Editing a minibinder against a 4-vinyl reductase domain

A methionine stands out among the leucines, isoleucines and threonines lining a helical, mostly nonpolar site on the 4-vinyl reductase 4VR domain-containing protein of a Poribacteria bacterium. Every structure and binding outcome here is computed, not measured.

Target sequence: MVVKPEQIGKPKRATLGYDVPVTLIRLTLLSLEEILEENAPLTLQMLGRSIGRSLGATTIDDIPRILAEMKIGLGKITRNSEDMLTIRLMECVGCSGMQDYNESISQFERGLLAGALEAASGSTVSIKETKCCTQGHGFCEFEAVLMK

Starting 66-residue minibinder: SKEWIEEILEEAREAGFTKKEIKKMREALEFLSDFLEENGGSEEDIPILAFIFKGFIIEAKNVRNN

The predicted pose of the binder on its target:
Amino acid sequence: MVVKPEQIGKPKRATLGYDVPVTLIRLTLLSLEEILEENAPLTLQMLGRSIGRSLGATTIDDIPRILAEMKIGLGKITRNSEDMLTIRLMECVGCSGMQDYNESISQFERGLLAGALEAASGSTVSIKETKCCTQGHGFCEFEAVLMK
Amino acid sequence: SKEWIEEILEEAREAGFTKKEIKKMREALEFLSDFLEENGGSEEDIPILAFIFKGFIIEAKNVRNN
């Protein structure tokens, strides 16, 4: 298996840009997916969660700032209830501009958000991706449940 | 030929990656190394790449052992 440059698409990152570091991260994530095939999604989520816990978020509102500083994406968090959040991620490092790819590839970002939320809230977090750039939405969206 | 790649592959072997997975990982690391050289990457990108791959290897081992 070889990941080819044509697979990375043209990232749509008007605010954050898409210089070499962004392309490198995207190619890396795609390559990791190919190495473990069907076992990659859980592994990538666990990797993301481990890194997310270490990012230093102390409140939930820290998370969009940290994501932007790391150039992961532009996050917006909406609190739907005491224990439920919607996170929209625009300009996603992993998938922005890949609207015709047709596979969800935001497993690392899903984990990263969960880990950052766990650190910021002190709760255990369950998270799922509900919309992805690769499905034509122009953003990724996640639903998180804060559990105790 | 690249020492940092061989270090990562040895960690993957120790973590129980199969020969097929090791082959894919080598191909990915060589591709990414070539990408950096062709696109003005710097020596600072290599530690970031290594950190990500080593973390992936650790988590893959954790998934397999559960």
């Amino acid at each position: 298996m070889v990941v080819k440059p044509e697979q990375i698409g043209k990232p749509k990152r008007a605010t954050l840009g898409y210089d070499v570091p962004v392309t490198l991260i995207r190619l890396t994530l795609l390559s990791l997916e190919e190495i473990l095939e069907e076992n990659a999604p859980l592994t990538l989520q666990m990797l993301g969660r481990s890194i997310g816990r270490s990012l230093g978020a102390t409140t939930i509102d820290d998370i969009p700032r940290i994501l932007a500083e790391m150039k992961i994406g532009l996050g917006k968090i909406t609190r739907n209830s005491e224990d439920m959040l919607t996170i929209r991620l625009m300009e996603c490092v992993g998938c922005s501009g890949m609207q015709d790819y047709n596979e969800s590839i935001s497993q690392f970002e899903r984990g990263l958000l969960a880990g950052a939320l766990e650190a910021a809230s002190g709760s255990t977090v369950s998270i799922k991706e509900t919309k992805c750039c690769t499905q034509g939405h122009g953003f990724c969206e996640f639903e998180a449940v804060l559990m105790k | 030929s690249k020492e940092w790649i061989e270090e990562i592959l040895e960690e993957a072997r120790e973590a129980g990656f199969t020969k097929k997975e090791i082959k894919k990982m080598r191909e990915a690391l060589e591709f990414l190394s070539d990408f950096l050289e062709e696109n003005g990457g710097s020596e600072e990108d290599i530690p970031i790449l290594a950190f990500i791959f080593k973390g992936f290897i650790i988590e893959a081992k954790n998934v397999r052992n559960n």

Each variant is made from, and compared with, the incumbent, the best design so far. Residues belong to the binder unless marked as the target's.

1. Is L32S/E59F likely to harm binding? Yes, likely severely. L32 rests against target L27 and T28, and E59 against target M46 and L47. Serine gives up nonpolar surface and phenylalanine adds bulk, so either could explain why the variant finds no reliable pose. The starting design remains the incumbent.

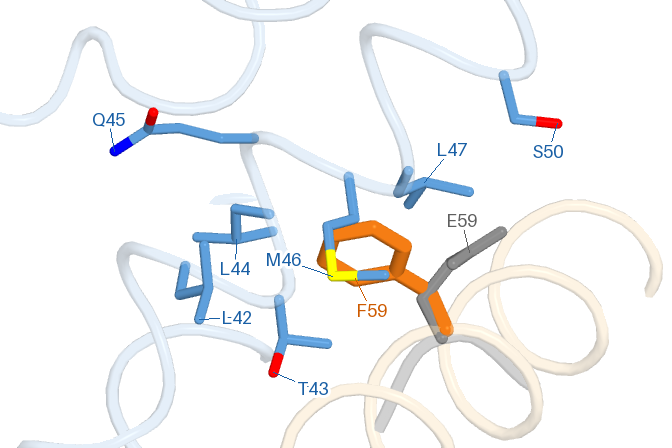
E59F overlaid on the earlier pose, with the old side chain gray, the new one orange and target residues, including M46 and L47, blue. Dashes in these pictures mark polar contacts in a single prediction; the text counts only contacts that most of the models share.

2. May I ask whether F17Y/K24H/E59Y is bad news for binding? Yes, the prediction is very bad news. F17 touches target L36, while K24 forms a salt bridge with target E37 and a hydrogen bond to the target's E34 backbone. Histidine, shorter and mostly uncharged, may lose both links, though either tyrosine could also hurt.

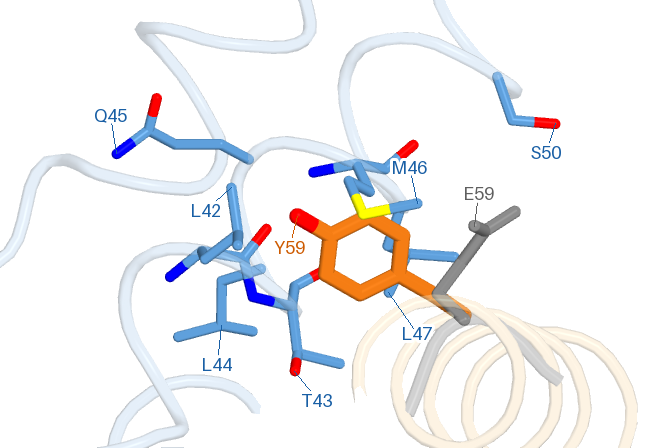
E59Y overlaid on the earlier pose, near target M46 and L47.

3. Is L32F/F53Q/E59T likely to strengthen binding? No, it probably weakens it greatly. L32 and F53 both meet target T28, and F53 also reaches target L32. Enlarging one and making the other polar may disrupt this cluster, while threonine shortens position 59.

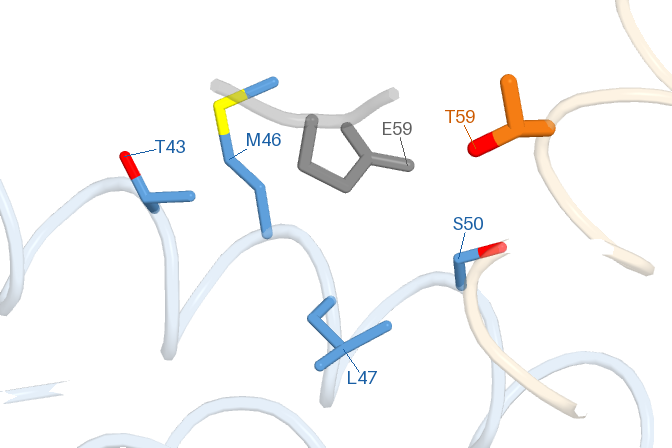
E59T overlaid on the earlier pose, beside target M46 and L47.

4. Could you tell me whether K20Y/E21D tends to improve or spoil binding? It is predicted to spoil it badly. Tyrosine cannot keep K20's salt bridge to target E37, and aspartate has less chain than E21 to lay against target L36. Either loss might matter.

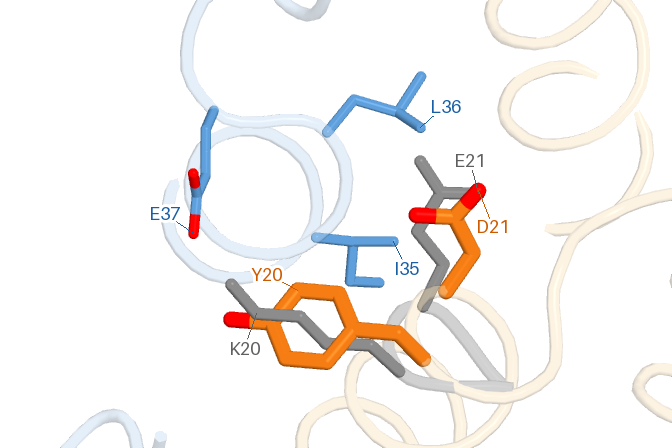
K20Y/E21D overlaid on the earlier pose, near target I35, L36 and E37.

5. Is E21D/R64K likely to be harmful to binding? Yes, likely very harmful, although both charges are preserved. R64 only grazes target L36, whereas E21 leans on it. Suspicion falls again on E21D, but no variant isolates it.

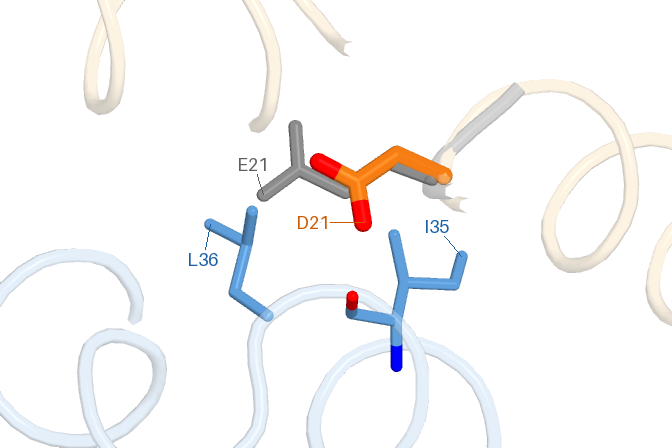
E21D overlaid on the earlier pose, beside target I35 and L36.

6. Might E59L/N62H be bad news for binding? Yes, a large loss is predicted. E59 lies along target M46 and L47, and N62 brushes that methionine. Leucine would seem to suit such neighbors, so the contacts leave this result unexplained.

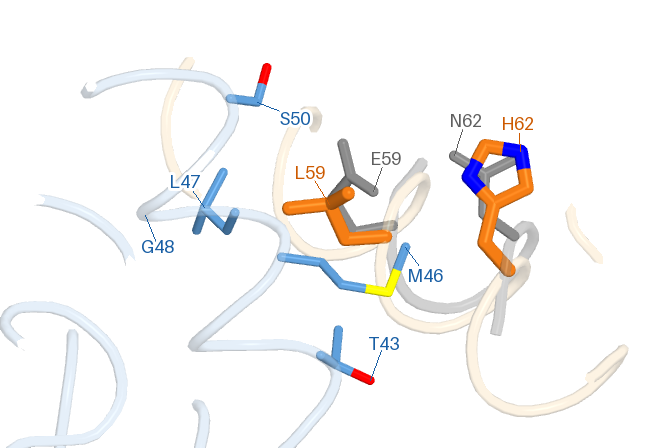
E59L/N62H overlaid on the earlier pose, near target M46 and L47.

7. Is L36R/E59D/V63A likely to strengthen binding? No, it probably makes it far weaker. Arginine brings charge to where L36 meets target L24. The other edits shorten two side chains around target M46, plausibly uncovering it along with target L42 and L47.

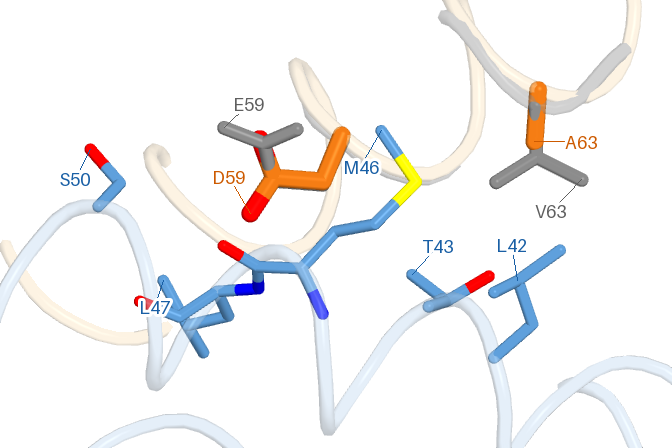
E59D/V63A overlaid on the earlier pose, facing target L42, M46 and L47.

8. Does M25P/E27L tend to improve or spoil binding? It is expected to spoil it severely. M25 contacts target I35, and E27 hydrogen-bonds to the target's M1 backbone. Leucine's side chain cannot make that bond, and proline may distort the binder's second helix.

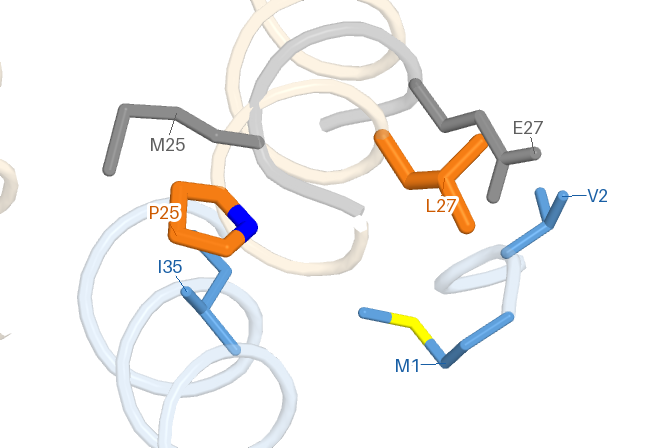
M25P/E27L overlaid on the earlier pose, with target M1, V2 and I35.

9. Is D45N/L49S/E59V likely to harm binding? Yes, likely by a wide margin. D45 and L49 both cover target L24, with L49 extending to target T28. Small, polar serine may leave that patch bare, though its effect cannot be separated from the other two.

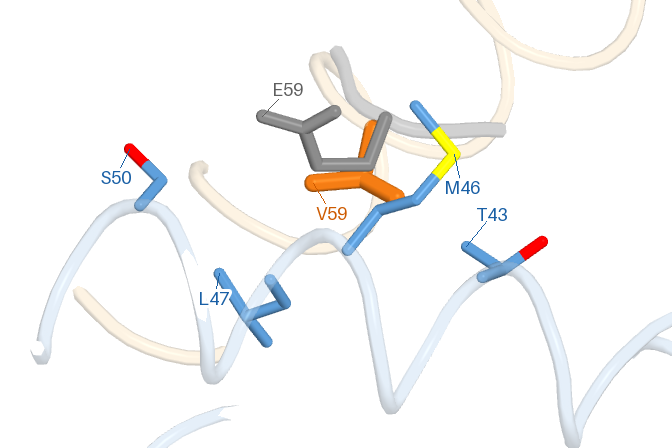
E59V overlaid on the earlier pose, near target M46 and L47.

10. May I ask if E21R/F31L/L36G is bad news for binding? Yes, predicted binding falls steeply. F31 lies against target P5 and L27, and L36 against target L24. Leucine and glycine offer less surface there, glycine may loosen the helix, and arginine reverses the charge beside target L36.

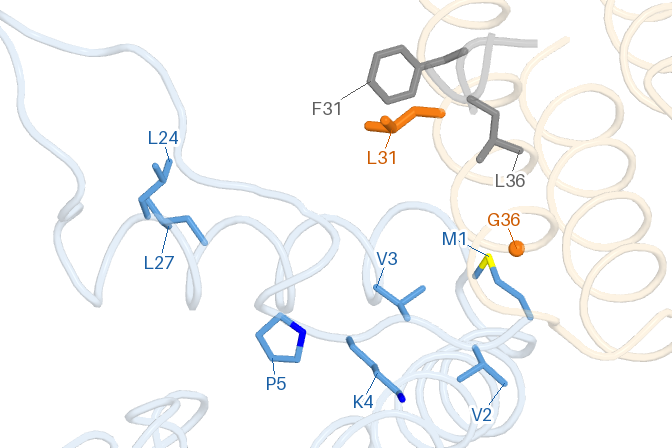
F31L/L36G with target P5, L24 and L27.

11. Is L36Y/F51Y/E59L likely to strengthen binding? No, it probably weakens it sharply. L36 and F51 touch target L24 and I51 respectively, nonpolar side chains that offer a tyrosine hydroxyl no partner. That mismatch may contribute, as may the recurring E59L.

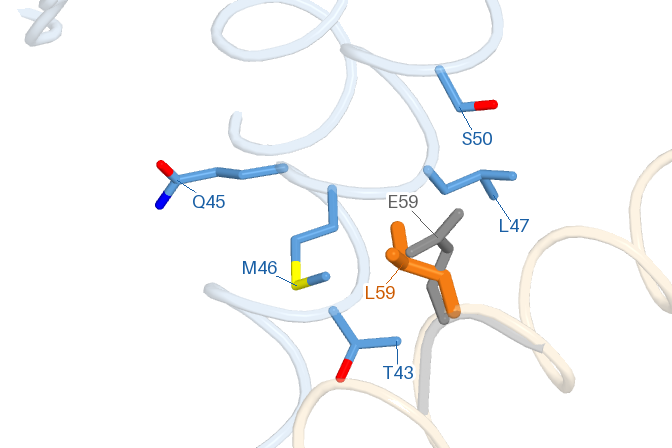
E59L overlaid on the earlier pose, beside target M46 and L47.

12. Could you say whether F31V/E59N improves or spoils binding? It is predicted to spoil it badly. N59 still meets target M46 and L47, but V31 loses F31's hold on target P5 and L27. L49 and F53 leave target T28, F51 trades target I51 for target Q7, and I48 picks up target I8. The binder appears to shift, perhaps for want of the ring at 31.

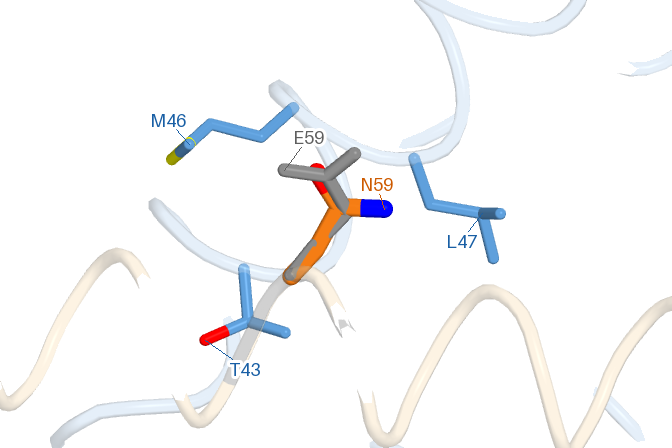
E59N near target T43, M46 and L47, with the old binder overlaid on the new pose.

13. Is E21M/K24E/F31L likely to be harmful to binding? Yes, likely very harmful. Glutamate at 24 would face target E37 with a like charge, plausibly turning attraction into repulsion. The variant also gives up F31's ring and E21's charge, so blame is uncertain.

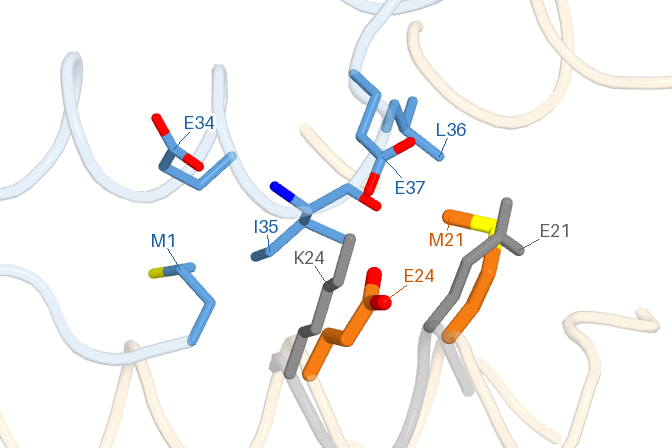
E21M/K24E overlaid on the earlier pose, near target E34, I35, L36 and E37.

14. Would M25Q/E27K/A60S be bad news for binding? Yes, modelled binding is far worse. Glutamine adds polarity against target I35, as does serine where A60 skims target L36 and T43. Burying those groups may be costly, and lysine reverses the charge near the target's M1 backbone.

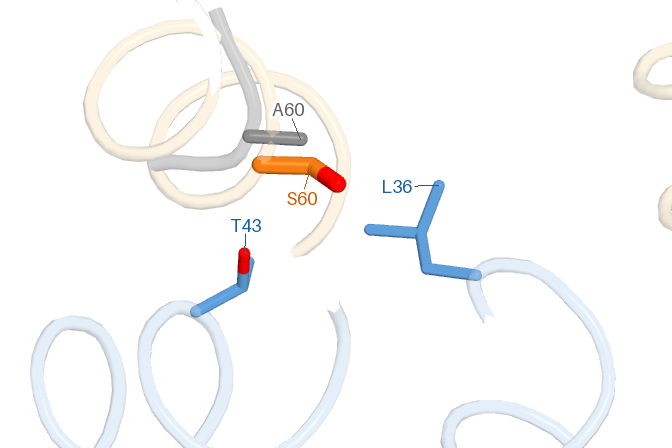
A60S overlaid on the earlier pose, beside target L36 and T43.

15. Is E59Q/V63I likely to strengthen binding? Yes, likely. Q59 keeps the contacts with target M46 and L47, while I63 retains target L42 and M46 and adds target T43. Glutamine preserves glutamate's reach without its charge, and isoleucine supplies an extra carbon. Either may suit this largely nonpolar patch, and both carry forward in the new incumbent.

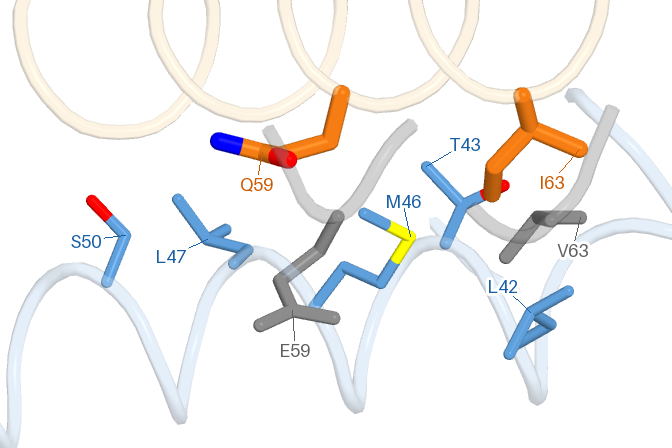
E59Q/V63I with target L42, T43, M46 and L47.

16. Does F17L/I46S/I48L tend to improve or spoil binding? It is expected to spoil it severely, so the incumbent stays. F17 now covers target I35 and L36, which leucine may do less well. Neither I46 nor I48 touches the target consistently, though serine at 46 might destabilize the binder itself.

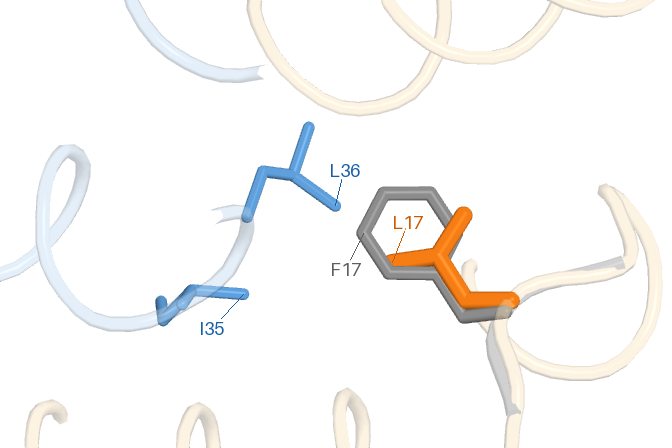
F17L overlaid on the earlier pose, near target I35 and L36.

17. Is K24R/I48L/I52L likely to harm binding? No, it is likely beneficial. R24 keeps the salt bridge to target E37, also lies against that residue, and moves the backbone hydrogen bond from target E34 to target I35. L52 settles on target T28, which I52 only grazes, and L48 brushes target V20 and I25. A closer fit may outweigh K20's lost salt bridge to target E37. All three edits join the incumbent, with no way to divide the credit.

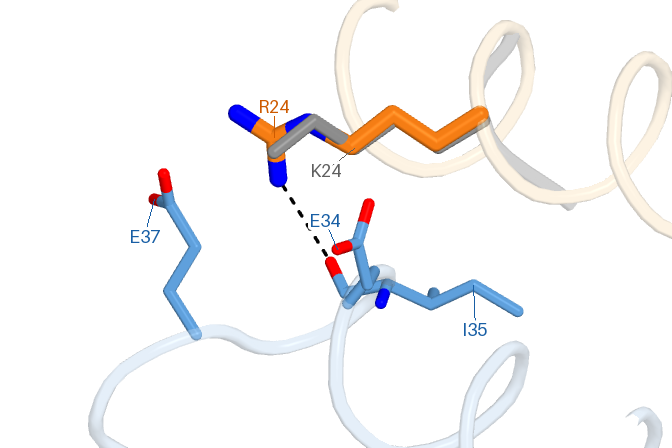
K24R with target E34, I35 and E37.

18. May I ask whether E27A/N62K is bad news for binding? No, the prediction is neither good nor bad. Position 27 has no lasting target contact in either design, which may explain why alanine is tolerated. K62 gains a contact with target M46 without evident benefit, and the incumbent stays.

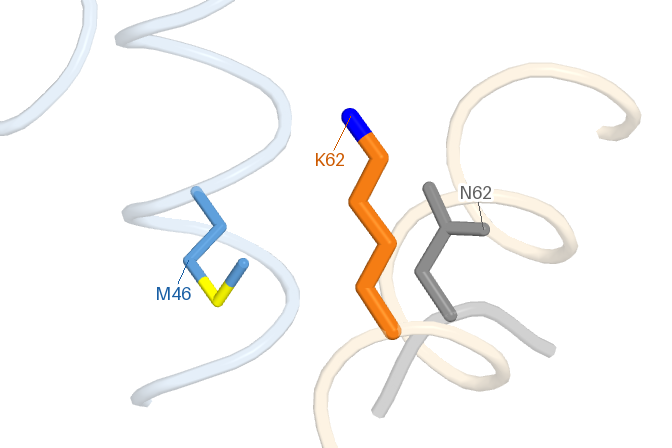
N62K beside target M46.

19. Is E44D/F56L likely to strengthen binding? No, it probably weakens it greatly. F56 nestles among target L32, I35, L36, T43 and L44. Leucine misses target I35 and L44, and F17 also loses target I35. Since position 44 makes no stable target contact either way, the missing ring is the likelier cause.

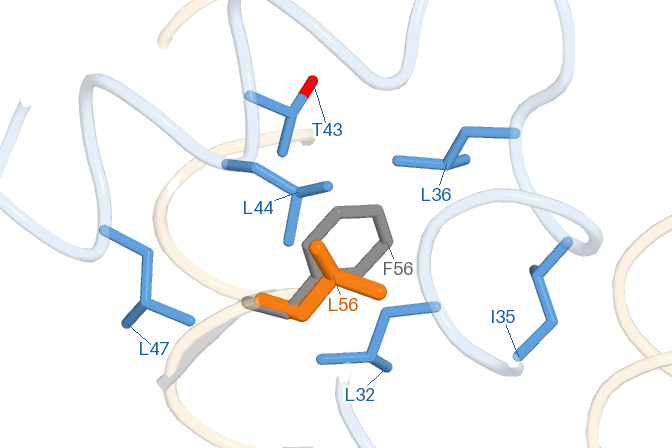
F56L among target L32, I35, L36, T43 and L44.

The best design overall is variant 17, which carries K24R/I48L/I52L/E59Q/V63I and is predicted to bind far better than the start.

Final sequence: SKEWIEEILEEAREAGFTKKEIKRMREALEFLSDFLEENGGSEEDIPLLAFLFKGFIIQAKNIRNN

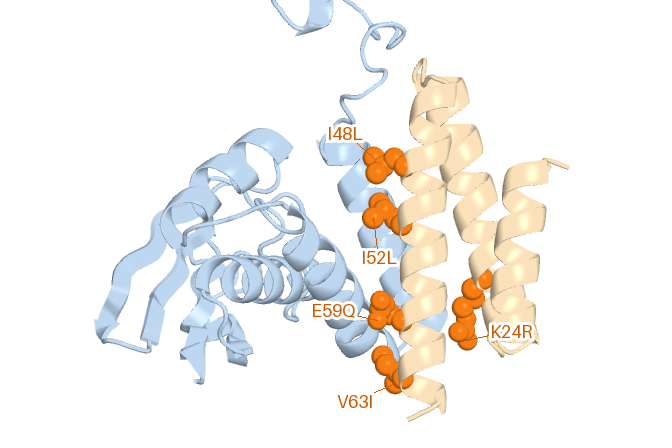
The final complex, with the target pale blue, the binder pale orange and side chains that differ from the start as orange spheres.

For this target, the predictions favor broad nonpolar coverage with a positive charge at the rim. They favor phenylalanine at 56, with F17 and M25 helping to cover target I35 and F53 meeting target L32. F31, L32, F35, L36, L49 and L52 supply rings and leucines around target L24, L27 and T28, while F51 reaches target I51. The preferred edges have arginine at 24 facing target E37, and glutamine at 59 with isoleucine at 63 around target M46.

The predictions discourage shrinking the rings at 17, 31 and 56, making nonpolar contacts polar, shortening E21, removing the positive charge at 24, and putting proline or glycine in the second helix. At 59, every shorter, nonpolar or aromatic replacement tried belongs to a far worse variant, suggesting a need for a long, flexible, polar side chain. Because every variant combines edits, each single-position preference remains an inference.